# Fitting a nanobody to a DUF1877 family protein

A loop phenylalanine, set among two helical histidines and several charged side chains, marks this site on a DUF1877 family protein from a Planctomycetales bacterium. The binder is a 116-residue nanobody. All structures and binding effects described here are computed, not measured.

Target sequence: MSVESGLGRGAYIVLTREDAKELFSQEGDAAVRTVAERLRNSKKHIELDLVLECGTSWDPIHRALTDGTLNQDVEDFPLDHCVLGGKRLHEGKDFEAILIRPDIVPHVAAGMHDLKRAEFTERYMALDPAAYGKQPTEAEGDETWAMLKLIRQLFEDAGNEHAAVLFTVAR

Starting nanobody: EVKLVESGGGLVQPGGSLRLSCAASGSLSGFYVVGWYRQTPGKQRDLVADISNNGITRYGDSVKGRFTISRDNTKNTVYLQMNSLKPEDTAVYYCYGYSRGGDDYWGQGTQVTVSS

In silico complex, binder last:
């Protein structure tokens, strides 16, 4: 059974050391999910611009930056770490909680910085509609690129603060 | 089981040089990023230098121009050439690796002391 792509709304969260420590101490998917959801909805984190809601754009971003699929195990560092490629904090497939450690965040940011708009657009427009579940369009491509730029800025800012980044989505 | 083992630390005069080595017990190709951090008592570990699997390097601000990181995949070893050493470089130096599975690995550390 495949998960319907693009239906889950994802978020990136910049983590303090205390946040990351708390997440690593959790046992089991339910406990990890509870902490991730709390951080995503934290008034403190939101007011400090530590939460970026990316909607469904994470799906076409991961596909375009890797192999056209939502494969979490593609080995294409650093771009495979933009969405699904980091340290998985979950065992099941009901949600994603993917951690990029502080020491790695700058490498992922550099990879996104080096990616040109034209290259991204070409990869996005080349997505197979059967695998992607819809026809790529220029309008969606432009929106997806705009979101990728915000994600890049979040990684750059997190890197400057020596912070980890969490990606999370419920599927 | 992968282990990272540092060597080359020691006592050196200001202005001197040292070359640190970090040997990986497994294949170095299994790491996306390898590098060096250092720690002085009472402080957090600070980046000294790291290098990605595609050759992109990063350096801490205080060591730019004096230190050089390199990797030799055939010897499964990462090197840190430290030139123009200052007393402020005195620290425990740790080898660091980030693997394909998203795990990190740390060596046991080697002491570098810069003193006259």
């Amino acid at each position: 059974m495949s998960v319907e792509s693009g239906l889950g709304r994802g978020a990136y969260i910049v983590l303090t050391r205390e946040d990351a420590k708390e997440l690593f101490s959790q046992e089991g998917d339910a406990a990890v999910r509870t902490v991730a959801e709390r951080l995503r909805n934290s008034k403190k984190h939101i007011e400090l611009d530590l939460v970026l809601e990316c909607g469904t754009s994470w799906d076409p971003i991961h596909r375009a930056l890797t192999d056209g699929t939502l494969n979490q195990d593609v080995e294409d560092f650093p771009l495979d770490h933009c969405v699904l490629g980091g340290k998985r904090l979950h065992e099941g497939k009901d949600f994603e909680a993917i951690l990029i450690r502080p020491d790695i965040v700058p490498h992922v940011a550099a990879g996104m910085h080096d990616l040109k708009r034209a290259e991204f657009t070409e990869r996005y427009m080349a997505l197979d509609p059967a695998a992607y579940g819809k026809q790529p369009t220029e309008a969606e491509g432009d929106e997806t690129w705009a979101m990728l730029k915000l994600i890049r800025q979040l990684f750059e800012d997190a890197g400057n603060e020596h912070a980890a980044v969490l990606f999370t989505v419920a599927r | 089981e992968v282990k990272l083992v540092e060597s080359g630390g020691g006592l050196v005069q200001p202005g001197g040089s040292l070359r640190l080595s970090c040997a990986a017990s497994g294949s170095l190709s299994g790491f996306y990023v390898v590098g060096w951090y250092r720690q002085t008592p009472g402080k957090q570990r600070d980046l000294v230098a790291d290098i990605s699997n595609n050759g992109i390097t990063r350096y801490g601000d205080s060591v730019k121009g004096r230190f050089t990181i390199s990797r030799d995949n055939t010897k499964n070893t990462v090197y840190l050439q430290m030139n123009s050493l200052k007393p402020e470089d005195t620290a425990v130096y740790y080898c660091y690796g980030y693997s394909r599975g998203g795990d990190d690995y740390w060596g046991q550390g080697t002491q570098v002391t810069v003193s006259s």

Numbering is sequential along each chain and follows no antibody scheme. Each design mutates the reference, meaning the best nanobody so far, and is compared with it.

## Design 1: R100K

The binder's Arg100, in CDR3, packs against target Glu75 and forms a salt bridge with it. With lysine here, the design ranks better and becomes the reference.

Lys100 keeps both interactions, and the backbone of binder Gly102 gains a hydrogen bond to target Arg101. The benefit may come from a small adjustment of the loop.

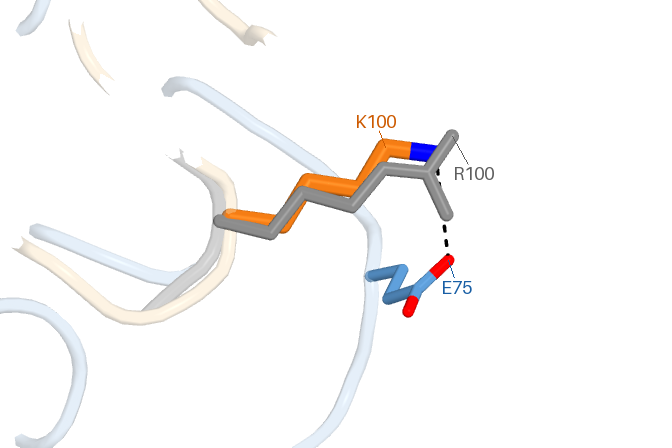
R100K beside target Glu75, with the old side chain gray, the new one orange and target residues blue. Dashes in these pictures mark polar contacts in a single prediction; a bond that most other predictions lack is treated as absent in the text.

## Design 2: G102K and D104I

In CDR3, Gly102 offers only its backbone hydrogen bond to target Arg101, while Asp104 packs and pairs with that arginine. The double mutant is far superior by the score and replaces the reference.

Lys102 keeps the backbone bond, packs on target His81, Gly86 and Lys87, and hydrogen-bonds to the backbone of Gly85. Binder Ile104 still rests on Arg101, without a salt bridge, and binder Tyr98 loses contact with that arginine. The lysine's added reach plausibly outweighs these losses, although neither mutation is tested alone.

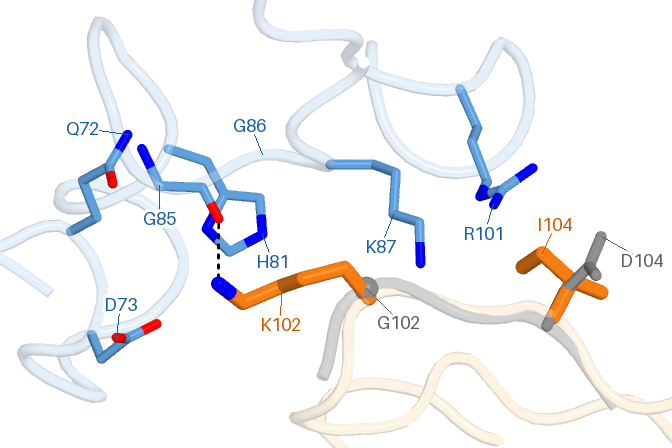
G102K and D104I near target His81, Gly85, Gly86, Lys87 and Arg101.

## Design 3: Y98L

Tyr98 of CDR3 hydrogen-bonds to target His81 and packs on target His81 and Ile104. Leucine is expected to hurt greatly, so the reference stands.

The model finds no reliable binding arrangement. Leucine is hydrophobic but lacks both the flat ring and the hydroxyl, and either may be needed here.

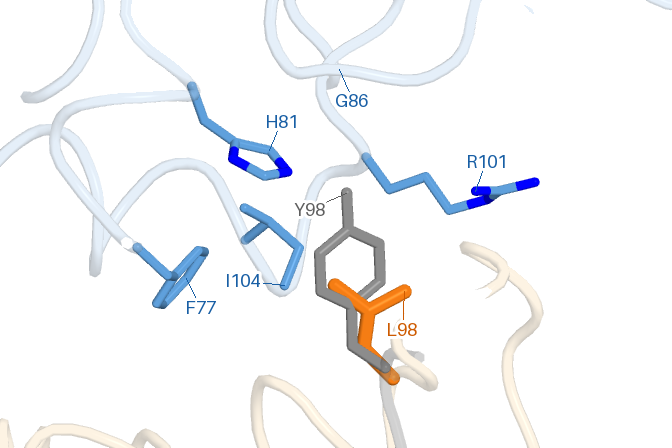
Y98L among target Phe77, His81 and Ile104.

## Design 4: R58S and I104P

Arg58, in CDR2, lies across target Pro106 and His107, hydrogen-bonding to His107 and the backbone of target Asp103. Binder Ile104 packs on target Arg101. This pair ranks far worse and is dropped.

Ser58 only grazes Pro106 and His107, and framework Tyr37 loses its hydrogen bond to target Asp103. Pro104 still meets Arg101. Serine is probably too short to cover the helix, though proline may also strain CDR3.

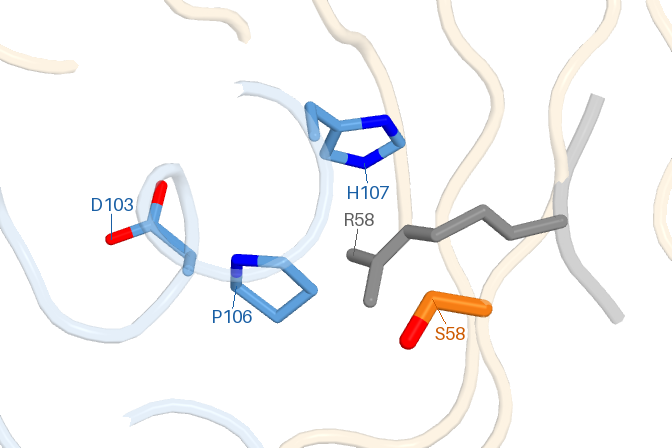
R58S near target Asp103, Pro106 and His107.

## Design 5: Y32R and R58N

Tyr32, in CDR1, packs on target Phe77 and His81, while Arg58 covers target Pro106 and His107. By the model, this variant is much less likely to bind, and it is set aside.

Arg32 retains both contacts and adds a salt bridge to target Asp80, but Asn58 makes little contact with the helix. Binder Lys102 also trades its packing on His81 for hydrogen bonds to the target backbone. The new polar interactions apparently cannot repay the lost packing.

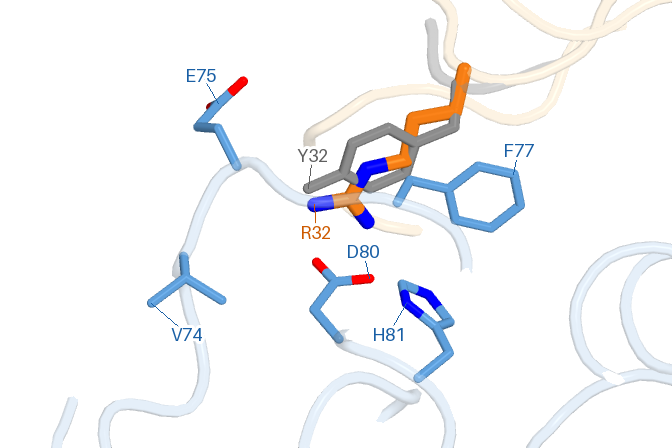
Y32R beside target Phe77, Asp80 and His81.

## Design 6: Y32N and R58S

Small polar residues replace Tyr32, on target Phe77 and His81, and Arg58, on target Pro106 and His107. The result is far inferior by the score, leaving the reference unchanged.

Asn32 reaches only Phe77, and Ser58 hardly meets its partners. Although binder Ile56 picks up target Ala110, thinner coverage of both histidines is a likely cost.

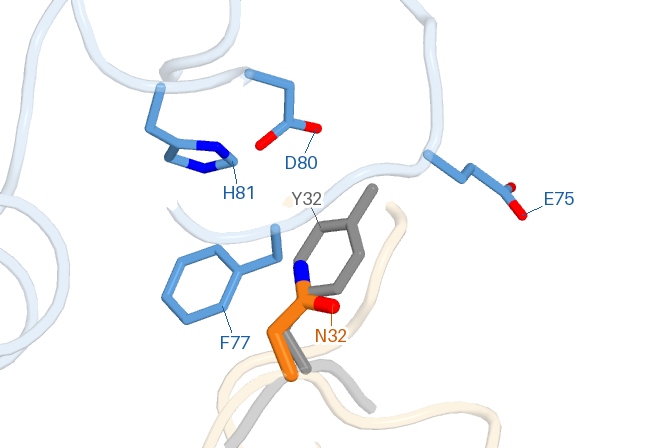
Y32N near target Phe77 and His81.

## Design 7: Y98L and I104E

These CDR3 mutations replace Tyr98, which contacts target His81 and Ile104, and the binder's own Ile104, which contacts target Arg101. The design ranks far worse and is discarded.

No dependable pose emerges. Glutamate could in principle pair with Arg101, but it does not rescue Y98L, which is already damaging alone in Design 3.

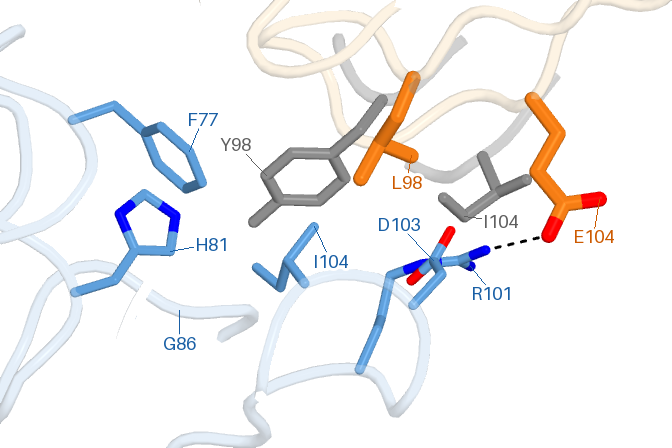
Y98L and I104E near target His81, Arg101 and Ile104.

## Design 8: Y32T and D103Y

Tyr32 packs on target Phe77 and His81. The binder's Asp103, in CDR3, forms salt bridges with target Lys87 and Arg101. Together the mutations are expected to hurt badly, and neither is kept.

Thr32 holds Phe77 but misses His81. Tyr103 packs on Lys87 and hydrogen-bonds to it, yet a neutral ring cannot form salt bridges. Either loss could explain the decline.

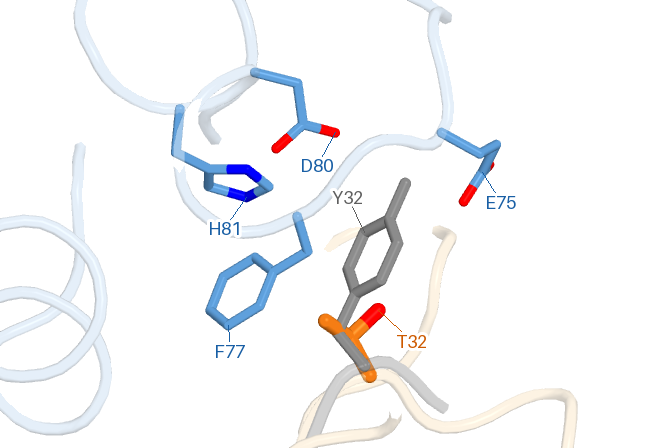
Y32T near target Phe77 and His81.

## Design 9: Y98D

An acid replaces the CDR3 tyrosine that sits against target His81 and Ile104. Binding becomes much less likely by the model, so Tyr98 stays.

Asp98 still touches target Ile104, but it loses His81 and lies close to the like charge of target Asp103. Binder Tyr37 and Arg58 both lose hydrogen bonds to that aspartate. Repulsion probably compounds the loss of the tyrosine.

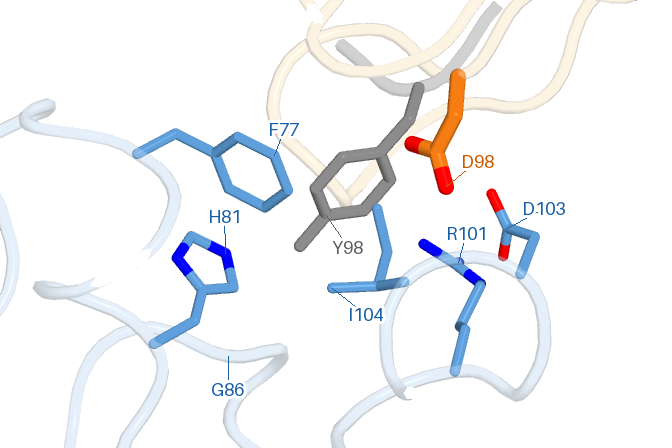
Y98D near target His81, Asp103 and Ile104.

## Design 10: D50E and K102R

Asp50, in CDR2, packs on and hydrogen-bonds to target His107. Lys102 of CDR3 lies along target His81 and Gly85 to Lys87. Despite preserving both charges, this design ranks worse and is not adopted.

Glu50 keeps its contacts, while Arg102 gains a salt bridge to target Asp80 but leaves His81. Binder Val33 also loses target Ile104, and Arg58 loses its bond to the target backbone. The larger side chains may disturb the fit.

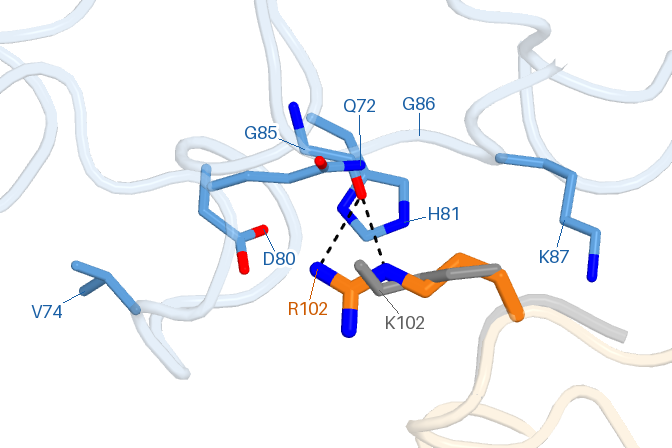
K102R near target Asp80, His81, Gly85, Gly86 and Lys87.

## Design 11: N53Y and Y98F

Asn53, in CDR2, only brushes target Phe77, whereas Tyr98 packs on and hydrogen-bonds to target His81. The variant is far inferior by the score, and the reference remains.

Tyr53 packs on Phe77 and bonds to its backbone. Phe98 contacts target Phe77, His81 and Ile104 but cannot make the hydrogen bond. This suggests that the hydroxyl matters, although Tyr53 may share the blame.

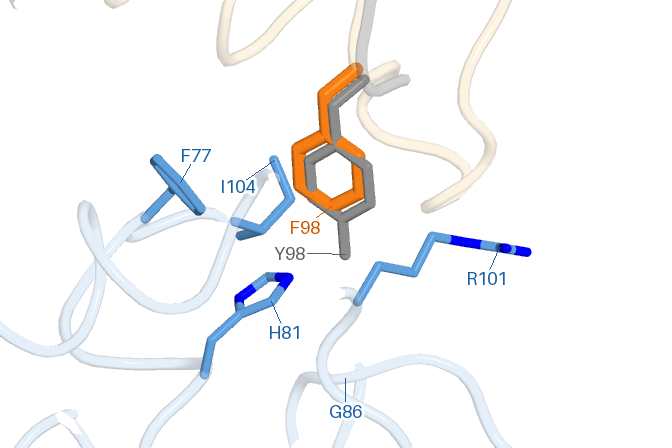
Y98F among target Phe77, His81 and Ile104.

## Design 12: Y98T and G101A

Within CDR3, Tyr98 engages target His81 and Ile104, and Gly101 lightly touches target Lys87. Mutating both is expected to hurt severely, and the pair is dropped.

The model cannot place this nanobody with confidence. Threonine's hydroxyl probably sits too near the backbone to substitute for tyrosine's; the effect of alanine cannot be separated.

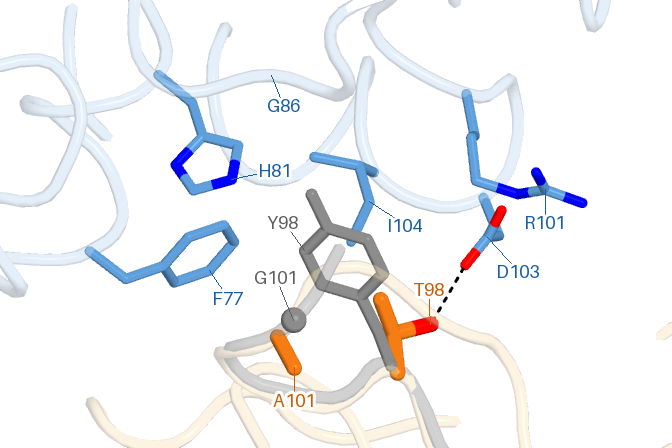
Y98T and G101A near target His81, Arg101 and Ile104.

## Design 13: Y98R and D103E

Tyr98 bonds to target His81, and binder Asp103 pairs with target Lys87 and Arg101. This CDR3 variant ranks far below the reference, which is retained.

Arg98 forms a salt bridge with target Asp103, but abandons His81 and approaches the positive Arg101. Binder Glu103 makes no lasting contact. One new charge pair seems a poor exchange for the original network.

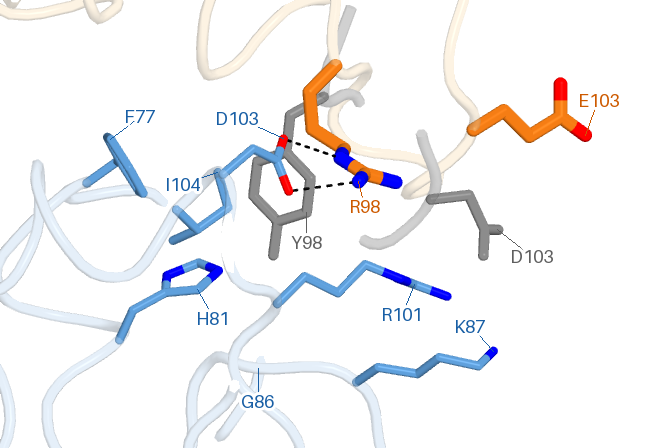
Y98R and D103E near target His81, Lys87, Arg101 and Asp103.

## Design 14: T57E and G101S

Thr57, in CDR2, has no stable partner, and Gly101, in CDR3, just grazes target Lys87. The score is essentially unchanged, so the reference stays.

Glu57 also finds no partner, and Ser101 remains marginal. Both positions probably lie too far toward the edge for these mutations to matter.

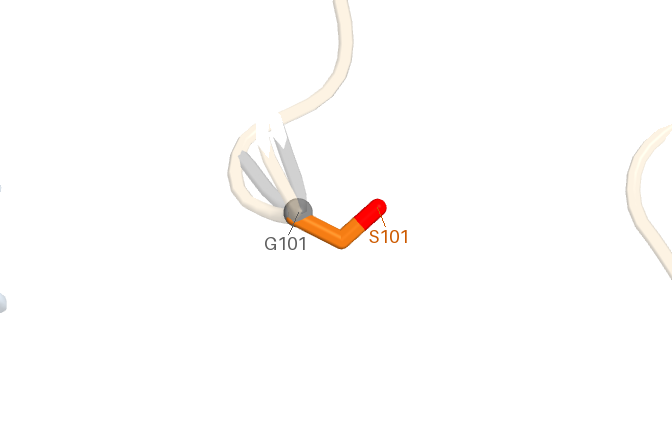
G101S, with no target residue close enough to be drawn.

## Design 15: N54V and R58I

In CDR2, Asn54 skims target Phe77 and Pro78, while Arg58 packs on target Pro106 and His107 and makes hydrogen bonds there. The double mutant is more likely to bind, by the model, and becomes the reference.

Val54 remains peripheral. Ile58 gives up the hydrogen bonds but keeps the packing that serine and asparagine lose. Binder Ser52 now meets Phe77, and Ile56 meets Pro78 and His107. Nonpolar coverage thus seems more important than charge at position 58, though N54V may contribute.

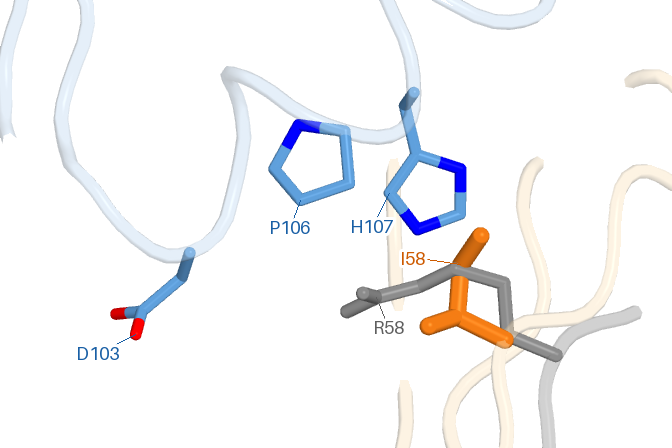
R58I near target Asp103, Pro106 and His107.

## What the target favors

Design 15 is the best overall, carrying N54V, R58I, R100K, G102K and D104I. It ranks far better than the start, and its interface is predicted with confidence.

Final nanobody: EVKLVESGGGLVQPGGSLRLSCAASGSLSGFYVVGWYRQTPGKQRDLVADISNVGITIYGDSVKGRFTISRDNTKNTVYLQMNSLKPEDTAVYYCYGYSKGKDIYWGQGTQVTVSS

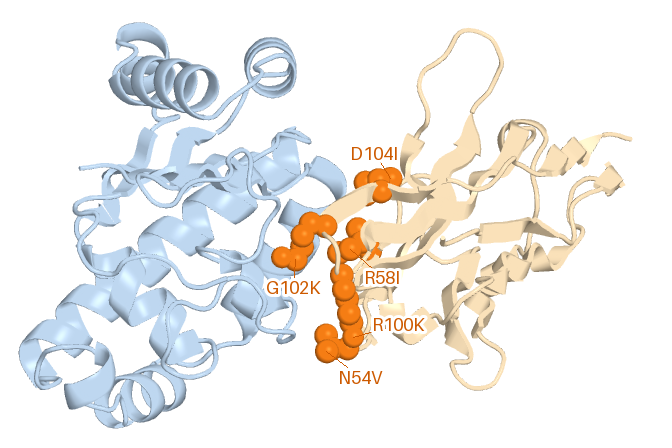
The final complex, with the target pale blue, the binder pale orange and side chains that differ from the start as orange spheres.

The predictions favor tyrosine at binder position 98, with its ring on target His81 and Ile104 and a hydrogen bond to His81. Every design replacing it ranks far worse. Binder Tyr32 and Val33 cover target Phe77, while Ile56 and Ile58 supply nonpolar bulk around target His107, which binder Asp50 hydrogen-bonds. Framework Tyr37 bonds to target Asp103.

In CDR3, the favored arrangement has Lys100 paired with target Glu75, Lys102 stretched along target His81 and Gly85 to Lys87, and an aspartate at 103 bridging target Lys87 and Arg101. Isoleucine at binder position 104 rests on that arginine.

The predictions argue against a charge at binder position 98 and, on evidence from paired mutations only, against short polar residues at 32 or 58. New salt bridges do not compensate in any design that gives up packing on the target's histidines.